A methionine on a surface loop lies amid the site this antibody Fv is modeled to cover, on a bacterial RelE/ParE family toxin from a type II toxin-antitoxin system. All structures here are models, and the binding effects estimated from them have not been tested experimentally.

The target sequence is: MTYKIEILPSAWEDLKKIQDYYMIQFDLQTAKKVSNGIMNTIERLEDFPDSGSMTPDDWLNEQGYRMVISKKHVAIYRKIEDAIYIYHIADTQREYTKLFY

The starting design is: VH: EVQLVQSGAEVKKPGESLKISCKGSGYTYDNAYDAWVRQMPGKGLEWMGMIIPQINTTRYSPSFQGQVTISADKSITTAYLQWSSLKASDTAMYYCARYENYPDQQRQYWGQGTLVTVSS VL: DIVMTQTPLSSPVTLGQPASISCRSSQSLLDANGNNQLSWLQQRPGQPPRLLIYKASNRASGVPDRFSGSGAGTDFTLKISRVEAEDVGVYYCMQTTKWPLTFGGGTKVEIK

Predicted complex (target, then binder):
Amino acid sequence: MTYKIEILPSAWEDLKKIQDYYMIQFDLQTAKKVSNGIMNTIERLEDFPDSGSMTPDDWLNEQGYRMVISKKHVAIYRKIEDAIYIYHIADTQREYTKLFY
Amino acid sequence: EVQLVQSGAEVKKPGESLKISCKGSGYTYDNAYDAWVRQMPGKGLEWMGMIIPQINTTRYSPSFQGQVTISADKSITTAYLQWSSLKASDTAMYYCARYENYPDQQRQYWGQGTLVTVSS
Amino acid sequence: DIVMTQTPLSSPVTLGQPASISCRSSQSLLDANGNNQLSWLQQRPGQPPRLLIYKASNRASGVPDRFSGSGAGTDFTLKISRVEAEDVGVYYCMQTTKWPLTFGGGTKVEIK
Repeated sequence: MTYKIEILPSAWEDLKKIQDYYMIQFDLQTAKKVSNGIMNTIERLEDFPDSGSMTPDDWLNEQGYRMVISKKHVAIYRKIEDAIYIYHIADTQREYTKLFY
Repeated sequence: EVQLVQSGAEVKKPGESLKISCKGSGYTYDNAYDAWVRQMPGKGLEWMGMIIPQINTTRYSPSFQGQVTISADKSITTAYLQWSSLKASDTAMYYCARYENYPDQQRQYWGQGTLVTVSS
Repeated sequence: DIVMTQTPLSSPVTLGQPASISCRSSQSLLDANGNNQLSWLQQRPGQPPRLLIYKASNRASGVPDRFSGSGAGTDFTLKISRVEAEDVGVYYCMQTTKWPLTFGGGTKVEIK
């Protein structure tokens, strides 16, 4: 079964901030490489929705949230019916659980 | 291929500190965590806790919370298990394991084990 | 914590005959995404554990097809269709549905 990927506005905003950071700190090519890596990792969920790992947070896990990691970034998602919703994309060194509270 | 190589056997006295290591190689996947598992002589496996090195976050089994420290150095792909004050009851074999969730499968890799002997 | 109970504790088996190991959990291993996160591990004498089965019924890479897993919810079974000499060891079920992860007590398979 193939799932539809729905990147929520909060996750689009997160991705834009990441792209802007790498554009400013490095260059356009680096920003594209990073964002493409994140998007490729997310897109695999279309066919493998359960490939994400449990988060360290019990409440998020109980609500069905899972995480996938692309190098220095983590994407937090949940499978609801026939869709995958991407809630946040954060730097791995950031306290990403605060994004849900 | 992923391989985990643990530090060598240790003979210690009660009250001494100890830090054992688990060095990984061949990592090609980021969505993973490293766990420590205790096996007391003649007994089964006990999950002690884990670290997700990419986000530097740990979880401990309640039985081991406050008893050990799990850490990692991502730059050398090494995980650690540490005691500040060993007890005779810490005598056991300690395994590290890496759990990887691939899109189409789950994989586990295990170190060879580190025998820790604590006796007076 | 989820308690995992294995039976039998010891399973002496004639070479070439089947073996069956049961694992029961104190609560359902069905996760929020509909997967039974139950694994089976094999520990041969003097060796570290290795993964045999994940998600109750999926064989890990390189595991012979004589090993099969079944079950759902709270009751799971590992079967070896024809026991070979190399299958001697201790078998553990392990749940990965909730933190902390927990193991069953183990089942020793030996040739009689």

Numbering is sequential along each chain. Antibody residues are marked heavy or light, and unmarked residues belong to the target. Each mutant is built on the template, the best design so far.

What does heavy I55Y with light W99Y/L101W do to the starting design? It is predicted to weaken binding greatly. In the template, heavy I55 nestles among P56, M67, T92 and Y96, while light W99 covers M54 and hydrogen-bonds to the T55 backbone. Light L101 only grazes M54. The mutant cannot be placed reliably, so crowding by the larger side chains is only a possible cause.

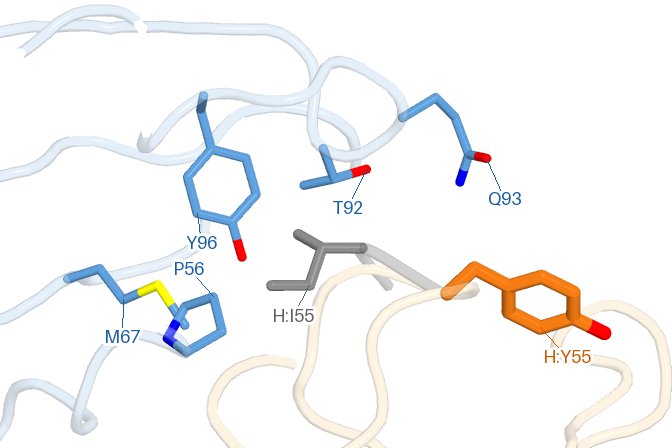
Heavy I55Y near P56, M67, T92 and Y96, with the old side chain gray, the new one orange and target residues blue. These views use one predicted model apiece and draw its polar contacts as dashes; the text goes by what most predictions agree on, which may be fewer bonds.

How does heavy I52Y with light T96M compare? It ranks better and becomes the template. In CDR-H2, heavy Y52 keeps the isoleucine's contact with M67, trades P56 for S53 and adds a hydrogen bond to the M54 backbone. A ring with a polar tip plausibly suits this mix of hydrophobic surface and exposed backbone. Light 96 merely brushes M54 either way, though its contribution is not isolated.

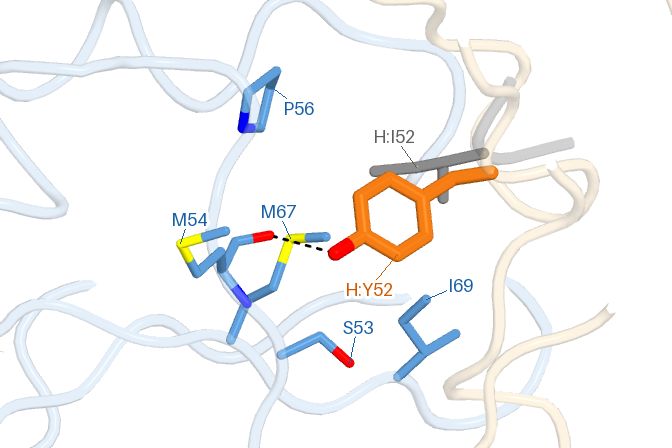
Heavy I52Y beside S53, M54, P56 and M67.

What follows from heavy N31Y with light T97D? The predicted effect is strongly negative. Heavy N31 in CDR-H1 touches V68 and hydrogen-bonds to S53 and the I69 backbone, whereas tyrosine only skims I69, suggesting that the compact amide fits better. Light 97 stays marginal to M54, but neighboring light K98 loses its salt bridge to E62.

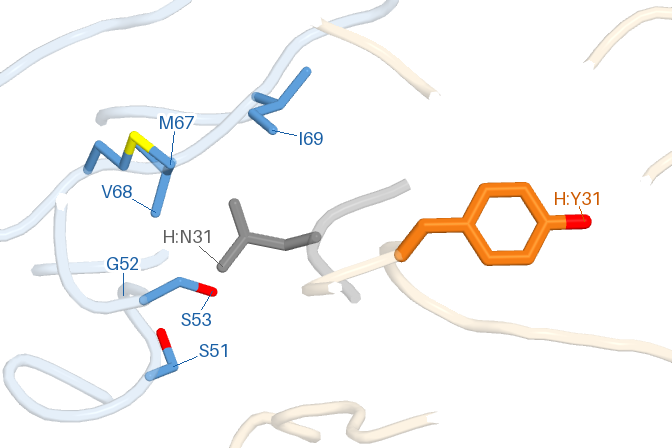
Heavy N31Y with S53, V68 and I69.

Where does heavy D30V/Y52L with light T97L rank? Far below the template. Heavy D30 rests on I69 and bonds to the K71 backbone, while valine hardly reaches I69. Heavy L52 meets I69 instead of S53, M54 and M67, and light 97 remains peripheral. Neither new heavy side chain can hydrogen-bond, which may explain the decline.

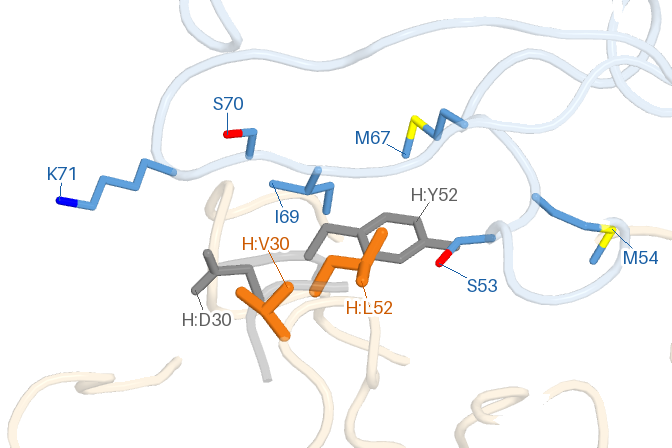
Heavy D30V/Y52L near S53, M54, M67, I69 and K71.

What about heavy N31W with light W99Y? The calculation strongly disfavors it. Heavy W31 lies against R44 and S51, abandoning the asparagine's hydrogen bonds, and heavy D30 releases I69 and K71. Light Y99 still covers M54 but misses the T55 backbone. Aromatic packing apparently cannot replace these polar links.

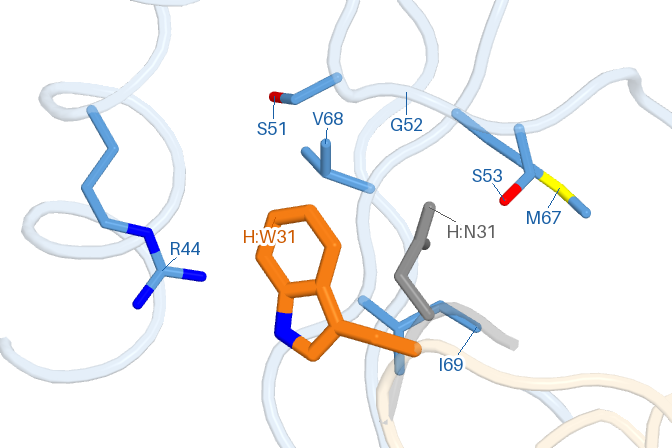
Heavy N31W among R44, S51, S53 and I69.

How does light N35Y/M96T fare? It ranks about level, and the template stays. Light Y35 in CDR-L1 preserves the asparagine's hydrogen bond to D50 and also leans on that residue. Light 96, restored to threonine, still only brushes M54, hinting that heavy Y52 drives the earlier gain.

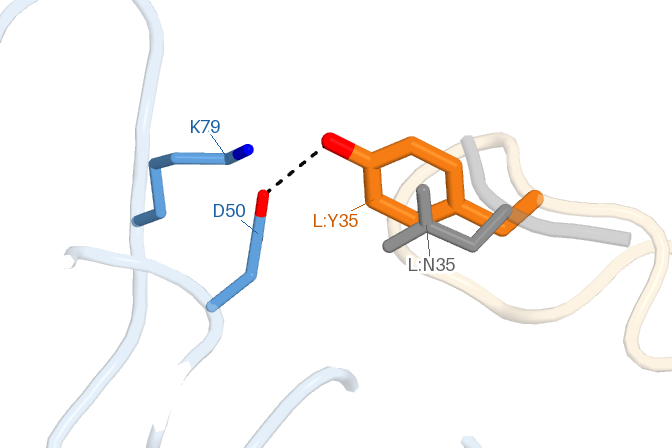
Light N35Y with D50 and K79.

What is expected of heavy Y52R/I55F/Y102W? Predicted binding is much weaker. The mutations alter both CDR-H2 residues resting on M67, along with heavy Y102, which grazes S51. No dependable complex emerges, so a charge beside M67 and extra bulk near T92 and Y96 remain only suspects.

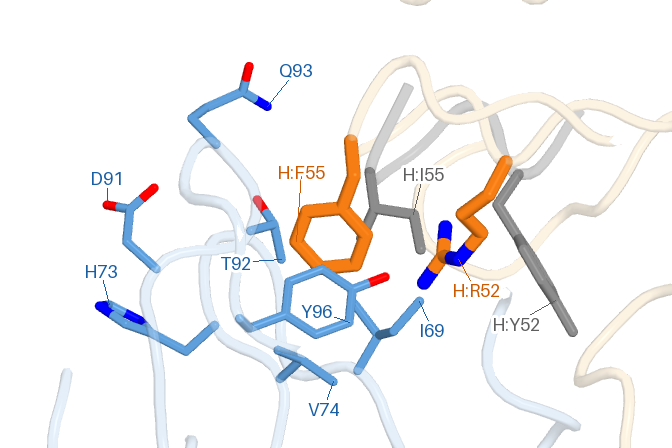
Heavy Y52R/I55F laid onto the template's pose, near I69, T92 and Y96.

How does the calculation treat heavy Y52V/P103I/D104M? It is sharply disfavored. Valine lacks the reach and hydroxyl that let tyrosine engage the M54 backbone, and the other mutations remodel CDR-H3 where it meets F48. Without a trustworthy binding geometry, these possible costs cannot be separated.

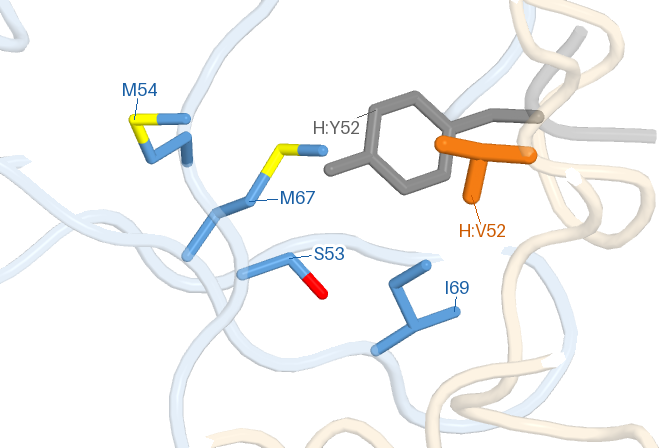
Heavy Y52V beside S53, M54 and M67.

What happens with heavy N101D and light D31S? The mutant ranks far worse. In the template, heavy N101 bonds to the G52 backbone and light D31 forms a salt bridge with R66. Aspartate lacks the amide's hydrogen-bond donor and serine lacks the charge, so both links may fail, though the mutant's placement is uncertain.

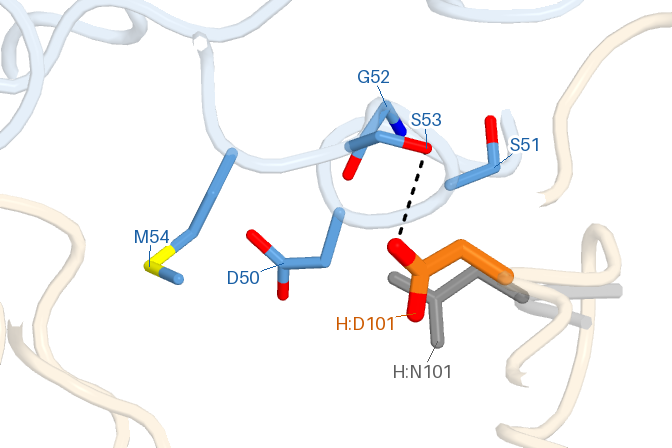
Heavy N101D near S51, G52 and S53.

What does heavy Y29G/Y52W with light K98T bring? Predicted binding is essentially unchanged, so the template stands. Heavy W52 spreads over T55, P56 and M67 but gives up the tyrosine's backbone bond. Light T98 loses the E62 salt bridge, and heavy G29 sheds faint contacts with R44 and S51. Broader packing may offset these losses.

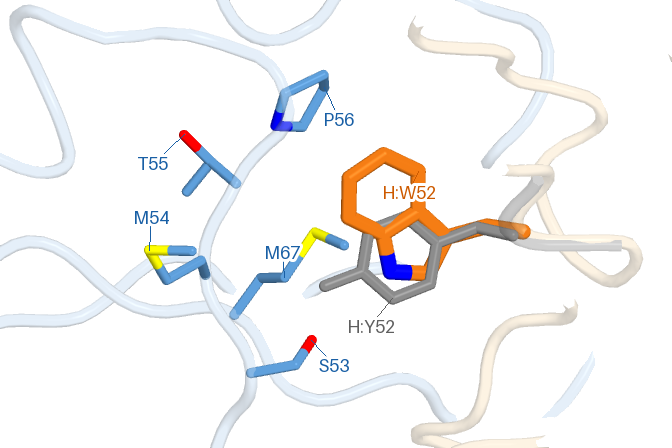
Heavy Y52W with T55, P56 and M67.

How does heavy T57V with light W99S/L101F perform? It is predicted to weaken binding substantially. Heavy 57 keeps its contact with P56, but light S99 surrenders the tryptophan's hold on M54 and T55. Light F101 now presses on M54, apparently without compensating, and heavy-chain hydrogen bonds to G52 and S53 also disappear.

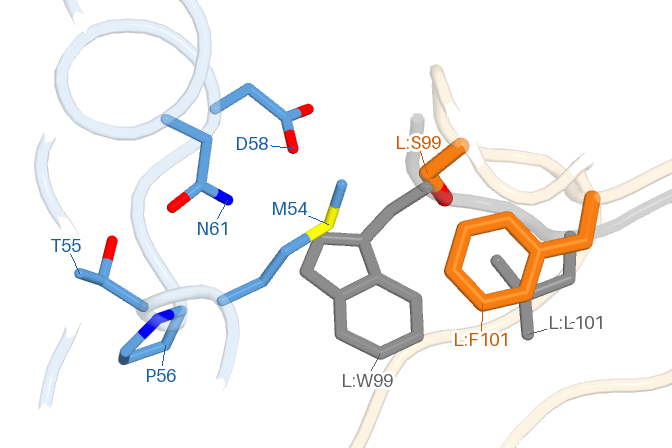
Light W99S/L101F near M54, T55 and D58.

Where does heavy Y52W/N101Y/P103D rank? Better than the template, which it replaces. Heavy W52 covers T55, P56 and M67 and bonds to S53 in place of M54. Heavy Y101 exchanges a backbone bond for packing against G52 and S53, where glycine plausibly leaves room for a ring. Heavy D103 stays on F48, while heavy D104 gains bonds to the D50 and S51 backbones. These gains seem to outweigh lost contacts at heavy D30 and N31. Since heavy Y52W also appears in a neutral mutant, the CDR-H3 changes may matter, but no mutation earns sole credit.

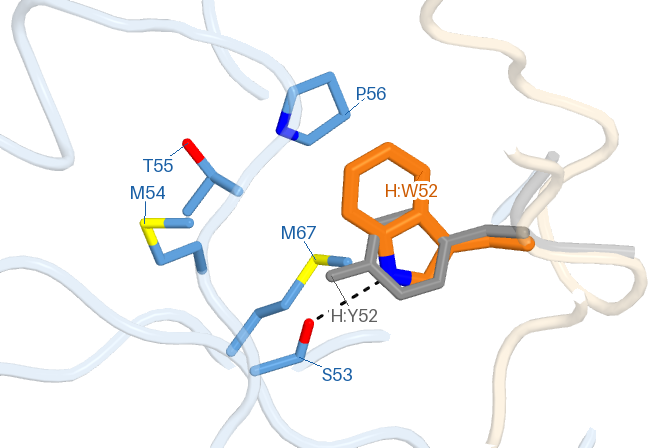
Heavy Y52W beside S53, T55, P56 and M67.

What does heavy W52R/Y102V with light T97Q do? Its predicted effect is large and negative. Heavy R52 retains the S53 hydrogen bond but none of the tryptophan's packing, suggesting that the bond alone is insufficient. Heavy V102 loses the tyrosine's glancing contacts, light 97 stays marginal, and light W99 loses its bond to T55.

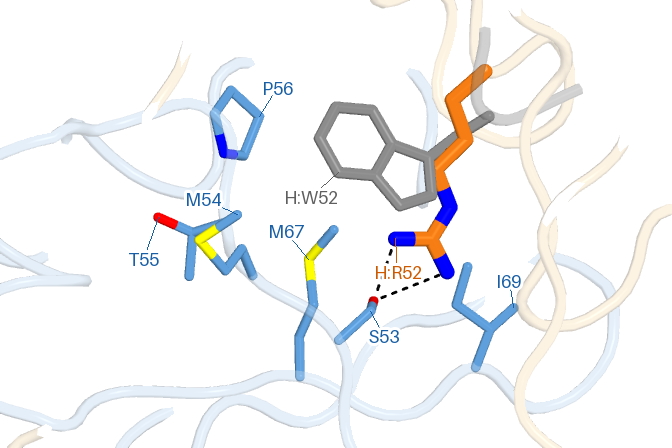
Heavy W52R among S53, T55, P56 and M67.

What about heavy D30Y/I55S with light W99E? It ranks much worse. Heavy D30 now only skims K71, but heavy I55 contacts M67, I69, T92 and Y96, and light W99 covers M54. Serine and glutamate probably serve these largely hydrophobic surfaces poorly, although no reliable structure confirms it.

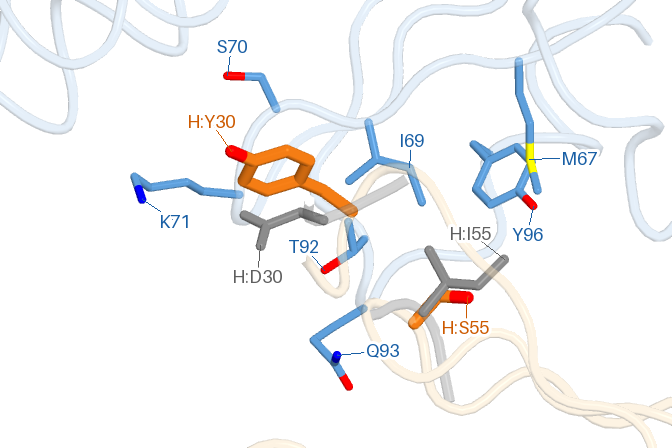
Heavy D30Y/I55S laid onto the template's pose, with M67, I69, K71 and Y96.

How does heavy T57I with light A32G/T97L compare? The calculation shows no clear preference, and the template is kept. Heavy 57 remains on P56. Light G32 forms a backbone-to-backbone bond with E62, which alanine only grazes, and light L97 also settles against E62. Lost hydrogen bonds from heavy N31 and W52 may cancel these gains.

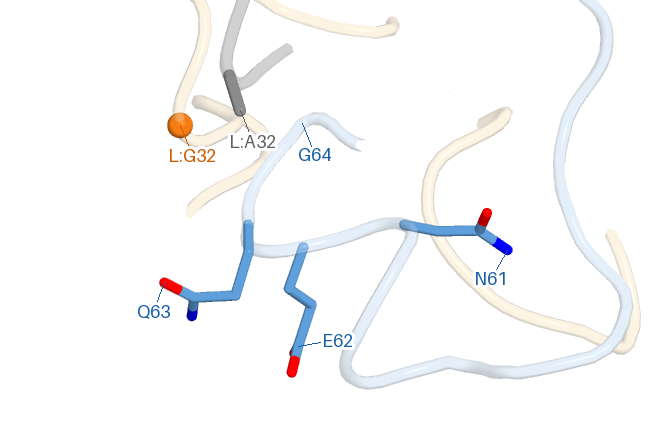
Light A32G near N61, E62, Q63 and G64.

What comes of heavy Y33R/I55N/Y102L? The calculation heavily disfavors it. The antibody shifts, and heavy N55 meets L8 and S10 instead of the patch around M67. Heavy 33, formerly grazing S53, bonds to the backbone of target K98 and Y101, while heavy L102 has no lasting contact. Losing a hydrophobic anchor may permit the shift.

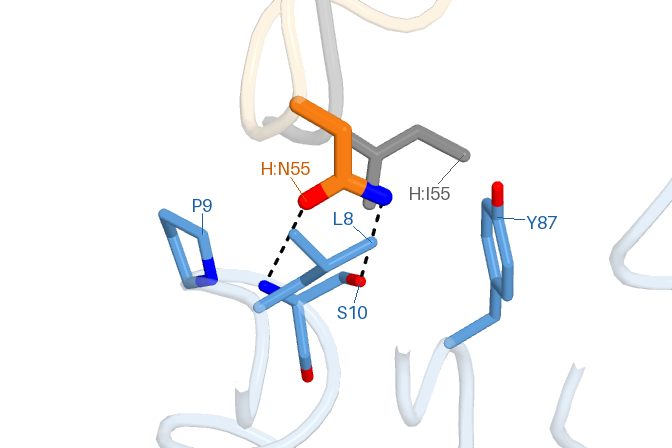
Heavy I55N near L8 and S10, with the template laid onto the new pose.

And how does heavy T57I with light A32G fare? It ranks far worse, leaving the template in place. Heavy I57 still meets P56 and heavy N31 and W52 again lose hydrogen bonds, but light G32 only brushes G64, R66 and K79. The neutral mutant containing this pair differs only by light T97L, so that leucine appears to compensate, perhaps by engaging E62.

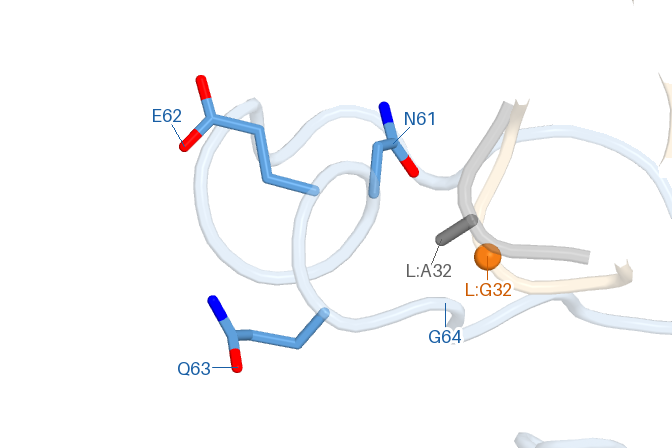
Light A32G with N61, E62, Q63 and G64.

The best design carries heavy I52W/N101Y/P103D and light T96M. It ranks far better than the start, and its interface is modeled with confidence.

Its sequence is: VH: EVQLVQSGAEVKKPGESLKISCKGSGYTYDNAYDAWVRQMPGKGLEWMGMIWPQINTTRYSPSFQGQVTISADKSITTAYLQWSSLKASDTAMYYCARYEYYDDQQRQYWGQGTLVTVSS VL: DIVMTQTPLSSPVTLGQPASISCRSSQSLLDANGNNQLSWLQQRPGQPPRLLIYKASNRASGVPDRFSGSGAGTDFTLKISRVEAEDVGVYYCMQMTKWPLTFGGGTKVEIK

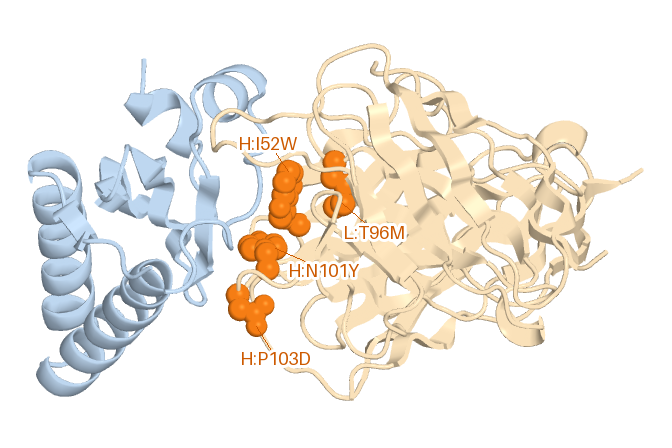
The final complex, with the target pale blue, the antibody pale orange and side chains that differ from the start as orange spheres.

Against this target, the predictions favor hydrophobic cover combined with hydrogen bonds to exposed backbone. They prefer an aromatic hydrogen-bond donor at heavy 52 over M67, isoleucine at heavy 55 against M67, I69, T92 and Y96, and tryptophan at light 99 on M54 and T55. Around these, they favor compact heavy N31 at the I69 backbone, and heavy Y101, D103 and D104 together along the loop from F48 to S53. Salt bridges from heavy R59 to D58, light D31 to R66 and light K98 to E62 complete the modeled interface, though the last seems expendable.

Judged mostly from combined mutations, the calculations disfavor large rings at heavy 31, smaller aliphatic residues or arginine in place of the ring at heavy 52, aromatic or small polar residues at heavy 55, and every tested replacement of light W99.